# Antibody Fv designs against the core-binding domain-containing protein of Singulisphaera acidiphila

Target (residues written without a prefix): MAIPILGPEFDMASSTYDPKTGKARVFFRYGGRQCNRTVKVKSARAADALCETIDQTIADLERGRLALPPDANIVTFIVSGGTVVQNTTQAASPEAVTLADLFERYRTDSPPHLEASTRKMQEIHFRRLLEVFPLKSVKAFDKAAAQEYVSRRVKQRYRGKPIQRETIAKELKTLRQAWSWIATRCQDVTPPTFVLERVMNSTRIAERPSGA

Starting Fv (heavy chain H: and light chain L:, each numbered sequentially): VH: DVQLQESGPSLVKPSQTLSLTCSVTGDSDGARIISWIRKFPGNRLEYMGFVSRSGTTHYNPSLKSRISITRDTSKNQYYLDLNSVTTEDTATYYCANDERGYWGQGTLVTVSA VL: DIVLTQSPATLSVTPGNSVSLSCRASQSVYTDLHWYQQKSHESPRLLIKYTSERASGIPSRFSGSGSGTDFTLSINSVETEDFGMYFCQQSNTSPATFGGGTKLEIK

Predicted starting complex, target first:
């Protein structure tokens, strides 16, 4: 797949360094995607040097002075300065991520400029989702899992009243939005596969009478 | 590597609160979620709940009225409080990092009069 | 709650032979099924996550398979250090639950 060439003045790599942990989170763009990685570094100066290495490696890739090997993990390759193609955790499948982990990642790396009311609503929806699926993998969250969420949510009550269909739809919409955002960051999270309208249209909300 | 160590009393009287601490050392960046699990006599395991570094919690519904899981990120410590214990709460208690699958060594808590 | 039924309860094997351990769920857990090993006086150790993904440092003689409700842990050419308890765990829905365990012992 061809990756668009970005000009050299486009977004430079940056980092945030935590001296208590000895770790830096580096941020950069490649191929039209925003990427990040947390790495161990010895100092703030070392984090800055890593950002310079990242910038140089991206420039070399864009100018054709360095070739991306087939099946290389792009983030690992760039962060290493073009010397590491894969790490051992990426030889098999994408890293498995639970819903709880996805929401933690989203909290640290959410879209810029979200209004406070939006963030508050997202947190409410995250809590509702985790009540059903606290440890469920994102990889296994397909249409059937979304339908199961709806089926379980309609049996719950809030202050003695049934949960409204529109509320459940908003909860799943928030999940899709947060998930899609994290998936645009790098290749270790695959995008969502379910379509909200099809989940809500095919789920038998209220068509089954309560049992005895 | 992440290391987890449980600590707290080994004997608790019925009706009291069981309080345990999980101390996490090593690569704590990977310890976003800390869970508590217990193993009863007879090898039955029960997932109790978790807390994240941001403070998000989840509890097993069977324990929700009695359990509290909290953390102190400055100390990298995670806490389990289980209220109103009975002899049926006698178990070995573990803290674990879900993402890495690492468990502490466990601590046996006996609830008896 | 999702019940995980492990069989057999005890499995005796001569080192060098291969074995399969079964875990059946009372309802679908998709692929969110994990396997742990616990030896005497040790903490559980994650062997297989998400049905078939070996945890870091786990030898290739361990493998997992299955989906939905029917899962298998396979150990090819059992070694003496493999004896102990094996548990499956589902993380599909709350509460996460464990199987009752299979004891792997020397024949």
């Amino acid at each position: 797949m061809a990756i668009p060439i970005l000009g050299p003045e486009f977004d430079m790599a940056s980092s945030t360094y935590d001296p208590k942990t000895g770790k830096a989170r580096v941020f950069f763009r490649y191929g039209g995607r925003q990427c990040n990685r947390t790495v161990k570094v010895k100092s703030a100066r070392a984090a800055d040097a890593l950002c310079e290495t990242i910038d140089q490696t991206i420039a070399d890739l864009e100018r054709g002075r360095l070739a991306l090997p087939p099946d290389a993990n792009i983030v690992t390759f760039i962060v290493s300065g073009g010397t590491v193609v894969q790490n051992t955790t990426q030889a098999a499948s994408p890293e498995a991520v639970t819903l709880a982990d996805l929401f933690e990642r989203y909290r640290t790396d959410s879209p810029p400029h979200l209004e406070a009311s939006t963030r508050k609503m997202q947190e409410i929806h995250f809590r509702r989702l985790l009540e059903v699926f606290p440890l469920k993998s994102v990889k296994a969250f397909d249409k059937a899992a979304a339908q199961e969420y709806v089926s379980r949510r309609v049996k719950q009550r809030y202050r003695g009243k049934p949960i409204q269909r529109e509320t459940i739809a908003k909860e799943l919409k928030t999940l899709r939005q947060a998930w899609s955002w994290i998936a645009t960051r790098c290749q270790d999270v695959t995008p969502p596969t379910f379509v909200l309208e099809r989940v809500m249209n095919s789920t038998r909300i209220a068509e089954r009478p309560s049992g005895a | 590597d992440v290391q987890l160590q449980e600590s707290g009393p080994s004997l608790v009287k019925p009706s009291q609160t069981l309080s345990l601490t999980c101390s996490v050392t090593g690569d704590s960046d990977g310890a976003r979620i800390i869970s508590w699990i217990r193993k009863f006599p007879g090898n039955r395991l029960e997932y109790m709940g978790f807390v994240s570094r941001s403070g998000t919690t989840h509890y097993n519904p069977s324990l929700k009225s009695r359990i509290s899981i909290t953390r102190d990120t400055s100390k990298n410590q995670y806490y389990l409080d289980l209220n109103s214990v009975t002899t049926e709460d006698t178990a070995t208690y573990y803290c674990a990092n879900d993402e890495r699958g690492y468990w502490g060594q466990g601590t046996l808590v006996t609830v008896s009069a | 709650d999702i019940v995980l039924t492990q069989s057999p309860a005890t499995l005796s094997v001569t080192p060098g032979n291969s074995v399969s351990l079964s875990c059946r769920a009372s309802q679908s857990v998709y692929t969110d099924l994990h396997w742990y090993q616990q030896k005497s006086h040790e903490s559980p150790r994650l062997l297989i996550k998400y049905t078939s993904e070996r945890a870091s440092g786990i030898p290739s003689r361990f493998s997992g398979s299955g989906s939905g409700t029917d899962f298998t842990l396979s150990i090819n050419s059992v070694e003496t250090e493999d004896f102990g308890m094996y548990f499956c765990q589902q993380s599909n829905t709350s509460p996460a639950t464990f199987g009752g365990g299979t004891k792997l012992e020397i024949k």

All structures and binding outcomes here were predicted, and none was measured.

## Round 1: H:Ser54Lys and L:Asn92Asp

In the starting design, the first lead, H:Ser54 of CDR-H2 hydrogen-bonded to the target's Glu104, and L:Asn92 of CDR-L3 to Lys136. The variant came out far behind in the prediction, with no reliable pose. Both new charges looked complementary, but lysine may have been too long for the serine's place.

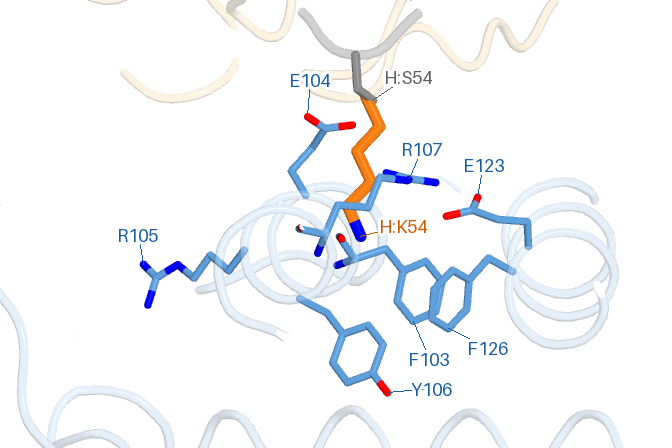
H:Ser54Lys near Glu104 and Arg107, designs superimposed, with the old side chain gray, the new one orange and target residues blue. Each close-up shows one of several predicted models, with close polar atoms joined by dashes; some don't hold up in repeat predictions, and the text doesn't count them.

## Round 2: H:Asp29Gly and H:Asp98Asn

H:Asp29 in CDR-H1 only grazed Thr38, as H:Asp98 in CDR-H3 did Leu135. The predicted ranking hardly moved, and the lead stayed. Glycine made no stable contact, asparagine still brushed Leu135, and the L:Glu53 salt bridge to Lys139 disappeared. Neither aspartate's charge seemed essential.

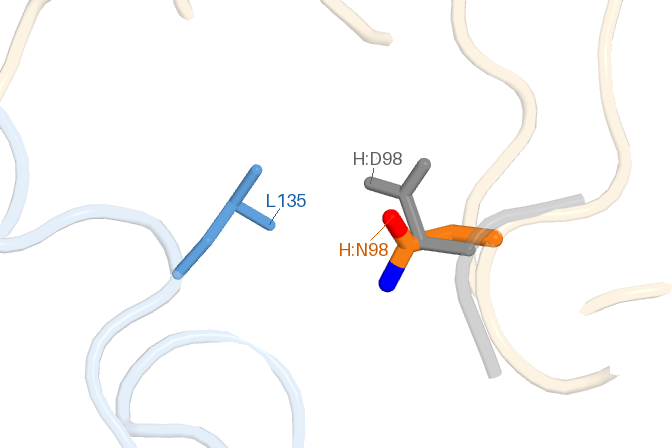
H:Asp98Asn beside Leu135.

## Round 3: L:Thr93Phe and L:Ser94Gly

In CDR-L3, L:Thr93 rested against Phe133 and Arg152, while L:Ser94 touched Pro134 and bonded backbone to backbone with Val132. This pair was a better predicted binder and became the current lead. Phenylalanine kept threonine's partners and reached Glu148, plausibly filling that surface more fully. Glycine gave up Pro134 but retained the backbone bond, which needs no side chain. Their contributions were not separated.

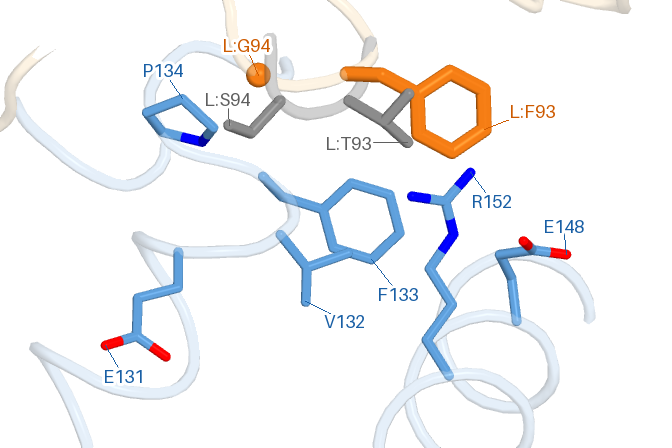
L:Thr93Phe and L:Ser94Gly among Val132, Phe133, Pro134, Glu148 and Arg152.

## Round 4: H:Phe50Pro and L:Phe93Tyr

H:Phe50 in CDR-H2 covered Ala100, Pro134 and Leu135, and L:Phe93 lay against Phe133, Glu148 and Arg152. By the model, the variant was far less likely to bind, and its placement was uncertain. Proline probably removed hydrophobic packing and strained the backbone, though tyrosine's added hydroxyl could also have contributed.

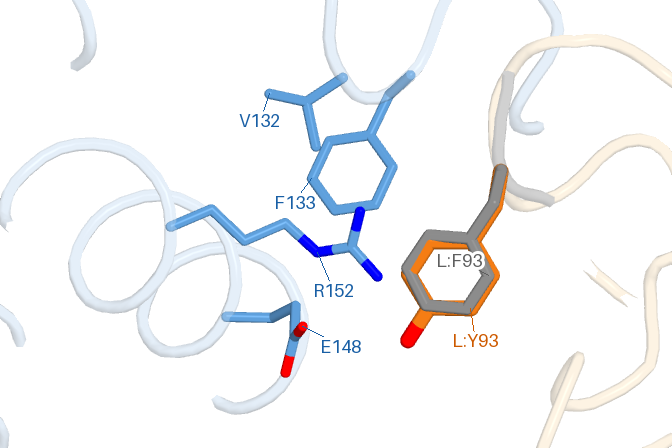
L:Phe93Tyr near Phe133, Glu148 and Arg152, designs superimposed.

## Round 5: H:Arg32His and H:Arg53Trp

H:Arg32 in CDR-H1 formed a salt bridge with Asp101 and leaned on Glu104 and the like-charged Arg105. H:Arg53 in CDR-H2 merely skimmed Glu104. The predicted effect was strongly negative, leaving no dependable pose. Shorter and mostly neutral, histidine would struggle to keep the salt bridge, and the pair also stripped positive charge from beside an acidic stretch of helix.

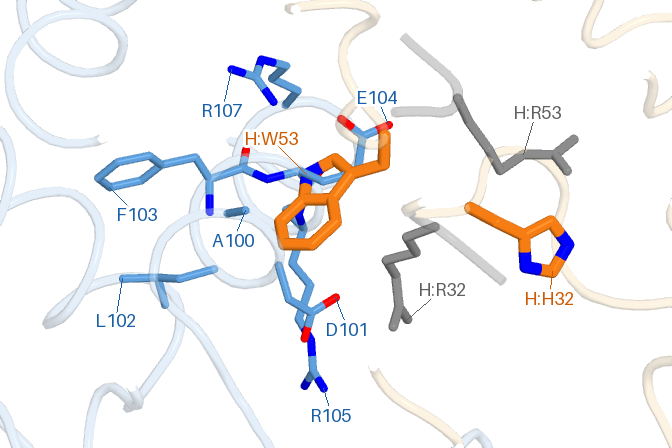
H:Arg32His and H:Arg53Trp near Asp101, Glu104 and Arg105, designs superimposed.

## Round 6: H:Ser52Arg and L:Asp32Gly

H:Ser52 in CDR-H2 hydrogen-bonded to Glu104. L:Asp32 in CDR-L1 sat against Lys136 and bonded to the side chain and backbone of Ser137. The variant ranked far lower and could not be placed reliably. Arginine may have crowded the helix despite its favorable charge, while glycine offered no side chain to hold the target loop.

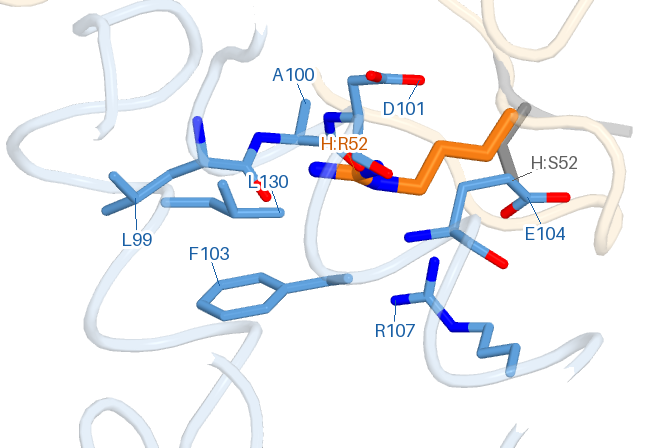
H:Ser52Arg near Ala100, Glu104 and Arg107, designs superimposed.

## Round 7: H:His58Asn and L:Asn92Gln

H:His58 in CDR-H2 lay on Pro134, and L:Asn92 both packed against and hydrogen-bonded to Lys136. The result was a poorer predicted binder. In a shifted pose, H:Asn58 bonded to the Leu130 backbone, and L:Gln92 kept only the hydrogen bond to Lys136. L:Asp32 gained a salt bridge there but lost its bond to the Ser137 backbone. The new polar contacts apparently did not repay the lost packing.

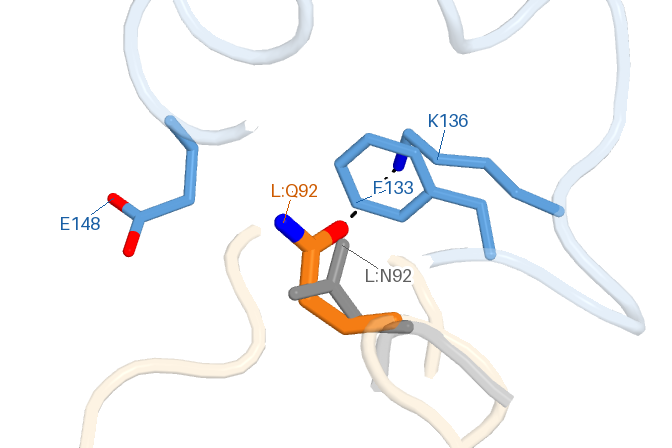
L:Asn92Gln near Phe133, Lys136 and Glu148, designs superimposed.

## Round 8: H:Gly30Ser and L:Tyr50Trp

H:Gly30 in CDR-H1 had no lasting target contact, while L:Tyr50 in CDR-L2 met Ala96 and Ser137. The variant finished level with the current lead in the prediction and was not kept. Serine stayed out of contact, tryptophan additionally reached Thr98, and L:Asp32 gained a salt bridge to Lys136. A larger ring seemed tolerated but unrewarded.

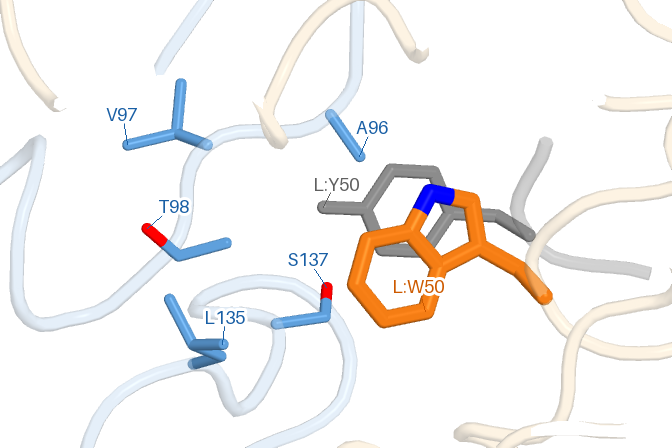
L:Tyr50Trp beside Ala96, Thr98 and Ser137.

## Round 9: H:Ser52Glu and H:Thr56Asp

Within CDR-H2, H:Ser52 bonded to Glu104, and H:Thr56 lay along Arg107 and hydrogen-bonded to it. Predicted binding fell sharply, and no trustworthy pose emerged. The new acids probably repelled Glu104, outweighing any attraction to Arg107. Both charges had now fared badly at H:52, hinting at limited room, though each came with another mutation.

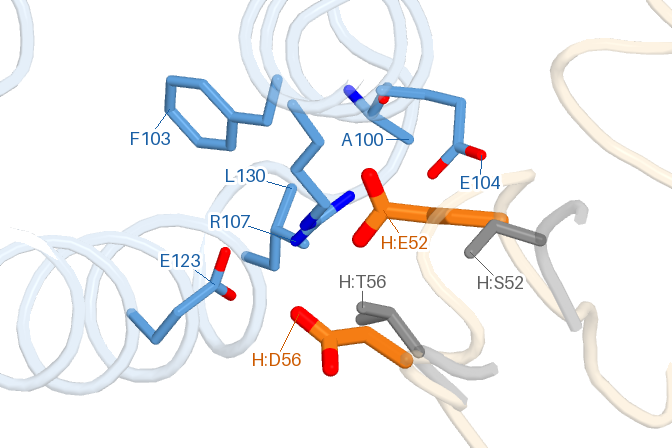
H:Ser52Glu and H:Thr56Asp near Phe103, Glu104 and Arg107, designs superimposed.

## Round 10: H:Thr56Leu and H:Asp98Glu

H:Thr56 still engaged Arg107, and H:Asp98 lay at the edge of Leu135. This variant came out far ahead in the prediction and became the current lead. Leucine traded the hydrogen bond for packing against Phe103, Arg107 and Leu130, while H:Ser54 picked up bonds to Arg107. H:Glu98 remained marginal. Covering a hydrophobic patch was the likelier explanation, although leucine was never tested alone.

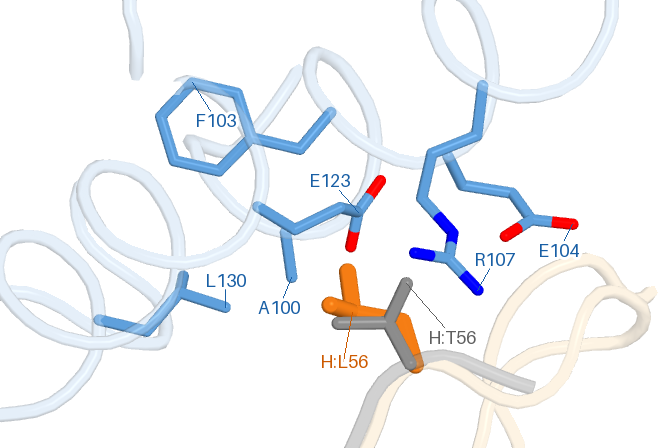
H:Thr56Leu among Phe103, Arg107 and Leu130.

## Round 11: H:Phe50Leu and H:Ser54Tyr

H:Phe50 now contacted Ala100 and Leu135, and H:Ser54 bonded to Glu104 and Arg107 through both backbone and hydroxyl. The model judged this pair much less likely to bind and gave no credible pose. Leucine may have underfilled the ring's space, and tyrosine could hardly reproduce serine's close bonds. Both readings fitted rounds 1 and 4, without establishing which mutation mattered more.

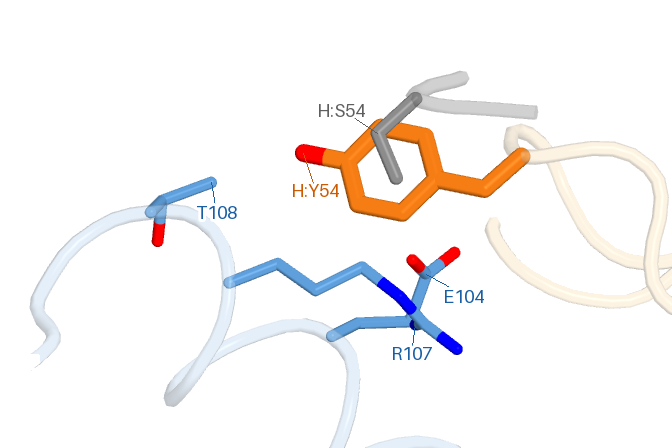
H:Ser54Tyr beside Glu104, Arg107 and Thr108.

## Round 12: H:Arg53Tyr and L:Ala96Ile

H:Arg53 had only slight contact with Glu104, as did L:Ala96 of CDR-L3 with Leu135. The predicted effect was neutral, so the lead stood. Tyrosine remained peripheral, and isoleucine settled against Pro134 and Leu135 without evident benefit. Tolerance of a ring at H:53 suggested that losing H:Arg32 had been the greater problem in round 5.

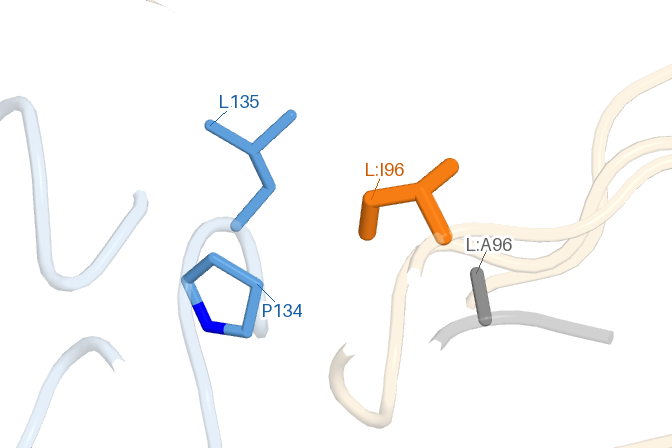
L:Ala96Ile beside Pro134 and Leu135.

## Round 13: H:Tyr102Arg and L:Tyr50Leu

H:Tyr102 in CDR-H3 made no persistent target contact, and L:Tyr50 rested on Ala96 and Ser137. The variant ranked higher and took over as the current lead. Arginine stayed clear of the target, while leucine met Ser137 and Lys139. As the pose shifted, H:Ile33 reached Asp101, H:Phe50 regained Pro134, and H:Glu99 bonded to the Glu95 backbone, although L:Asp32 lost its bonds to Ser137. The smaller leucine may have allowed this reseating, but an indirect effect of arginine remained possible.

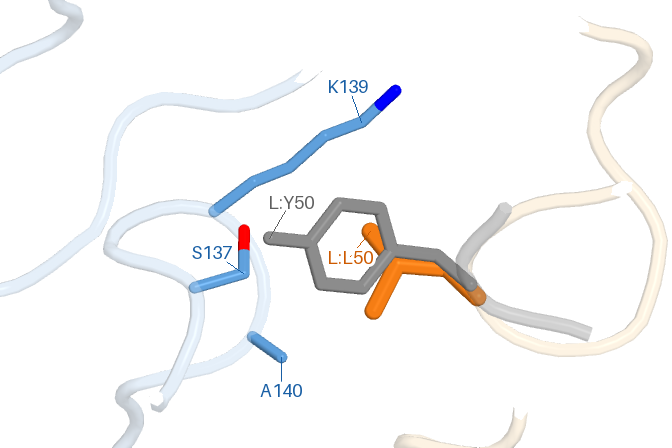
L:Tyr50Leu near Ser137, Lys139 and Ala140, designs superimposed.

## Round 14: H:Glu99Asp and L:Asp32Glu

H:Glu99 in CDR-H3 made backbone bonds with Glu95 and Ala96 and pressed against the like-charged Asp101. L:Asp32 formed a salt bridge with Lys136. The variant fell behind in the prediction. L:Glu32 kept the bridge and restored bonds to Ser137, but H:Asp99 lost the backbone bonds while staying near Asp101. H:Phe50 also left Pro134, and L:Leu46 left Glu95. These losses probably outweighed the recovered bonds.

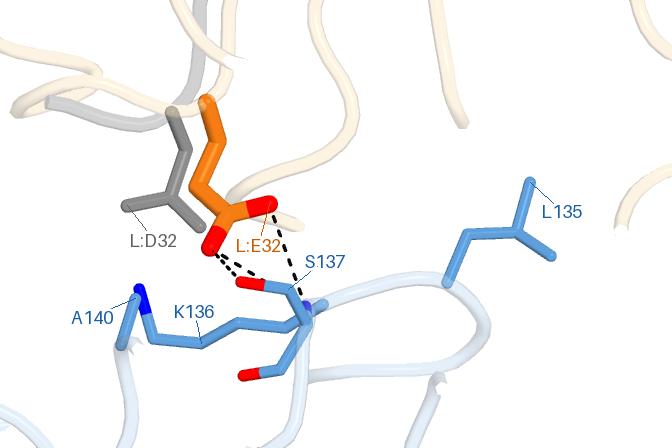
L:Asp32Glu beside Lys136 and Ser137.

## The final design and what the predictions favored

The round 13 design was the best overall, carrying H:Thr56Leu, H:Asp98Glu, H:Tyr102Arg, L:Tyr50Leu, L:Thr93Phe and L:Ser94Gly. It was a far better predicted binder than the start, with a confidently modelled interface.

Final Fv: VH: DVQLQESGPSLVKPSQTLSLTCSVTGDSDGARIISWIRKFPGNRLEYMGFVSRSGLTHYNPSLKSRISITRDTSKNQYYLDLNSVTTEDTATYYCANEERGRWGQGTLVTVSA VL: DIVLTQSPATLSVTPGNSVSLSCRASQSVYTDLHWYQQKSHESPRLLIKLTSERASGIPSRFSGSGSGTDFTLSINSVETEDFGMYFCQQSNFGPATFGGGTKLEIK

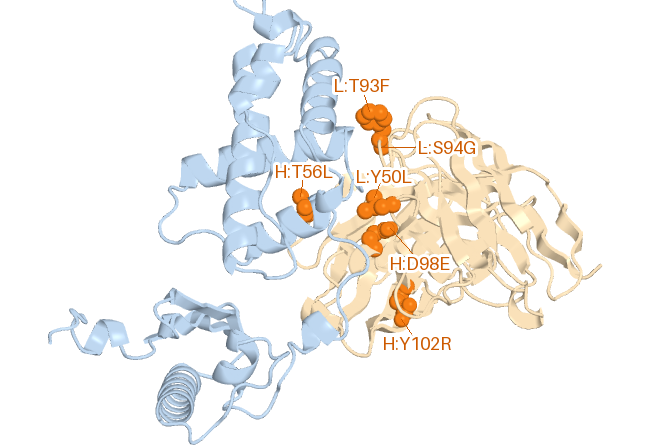
The final complex, with the target pale blue, the binder pale orange and side chains differing from the start as orange spheres.

Because mutations came in pairs, preferences at single positions remained inferences. Against the helix bearing Asp101, Glu104 and Arg107, the predictions favored arginine at H:32, small hydrogen-bonding serines at H:52 and H:54, and leucine at H:56, reaching toward Leu130. Along Val132 to Lys136, they favored rings at H:50, H:58 and L:93, a backbone bond from L:94, and asparagine at L:92 with aspartate at L:32 facing Lys136. The preferred pose also placed leucine at L:50 by Lys139 and held Glu95 through the H:Glu99 backbone, L:Lys49 and L:Ser56.

The predictions argued against bulky or charged replacements for the serines facing Glu104, shrinking H:Phe50 or H:Glu99, removing H:Arg32, and choosing mutations by opposite charge alone.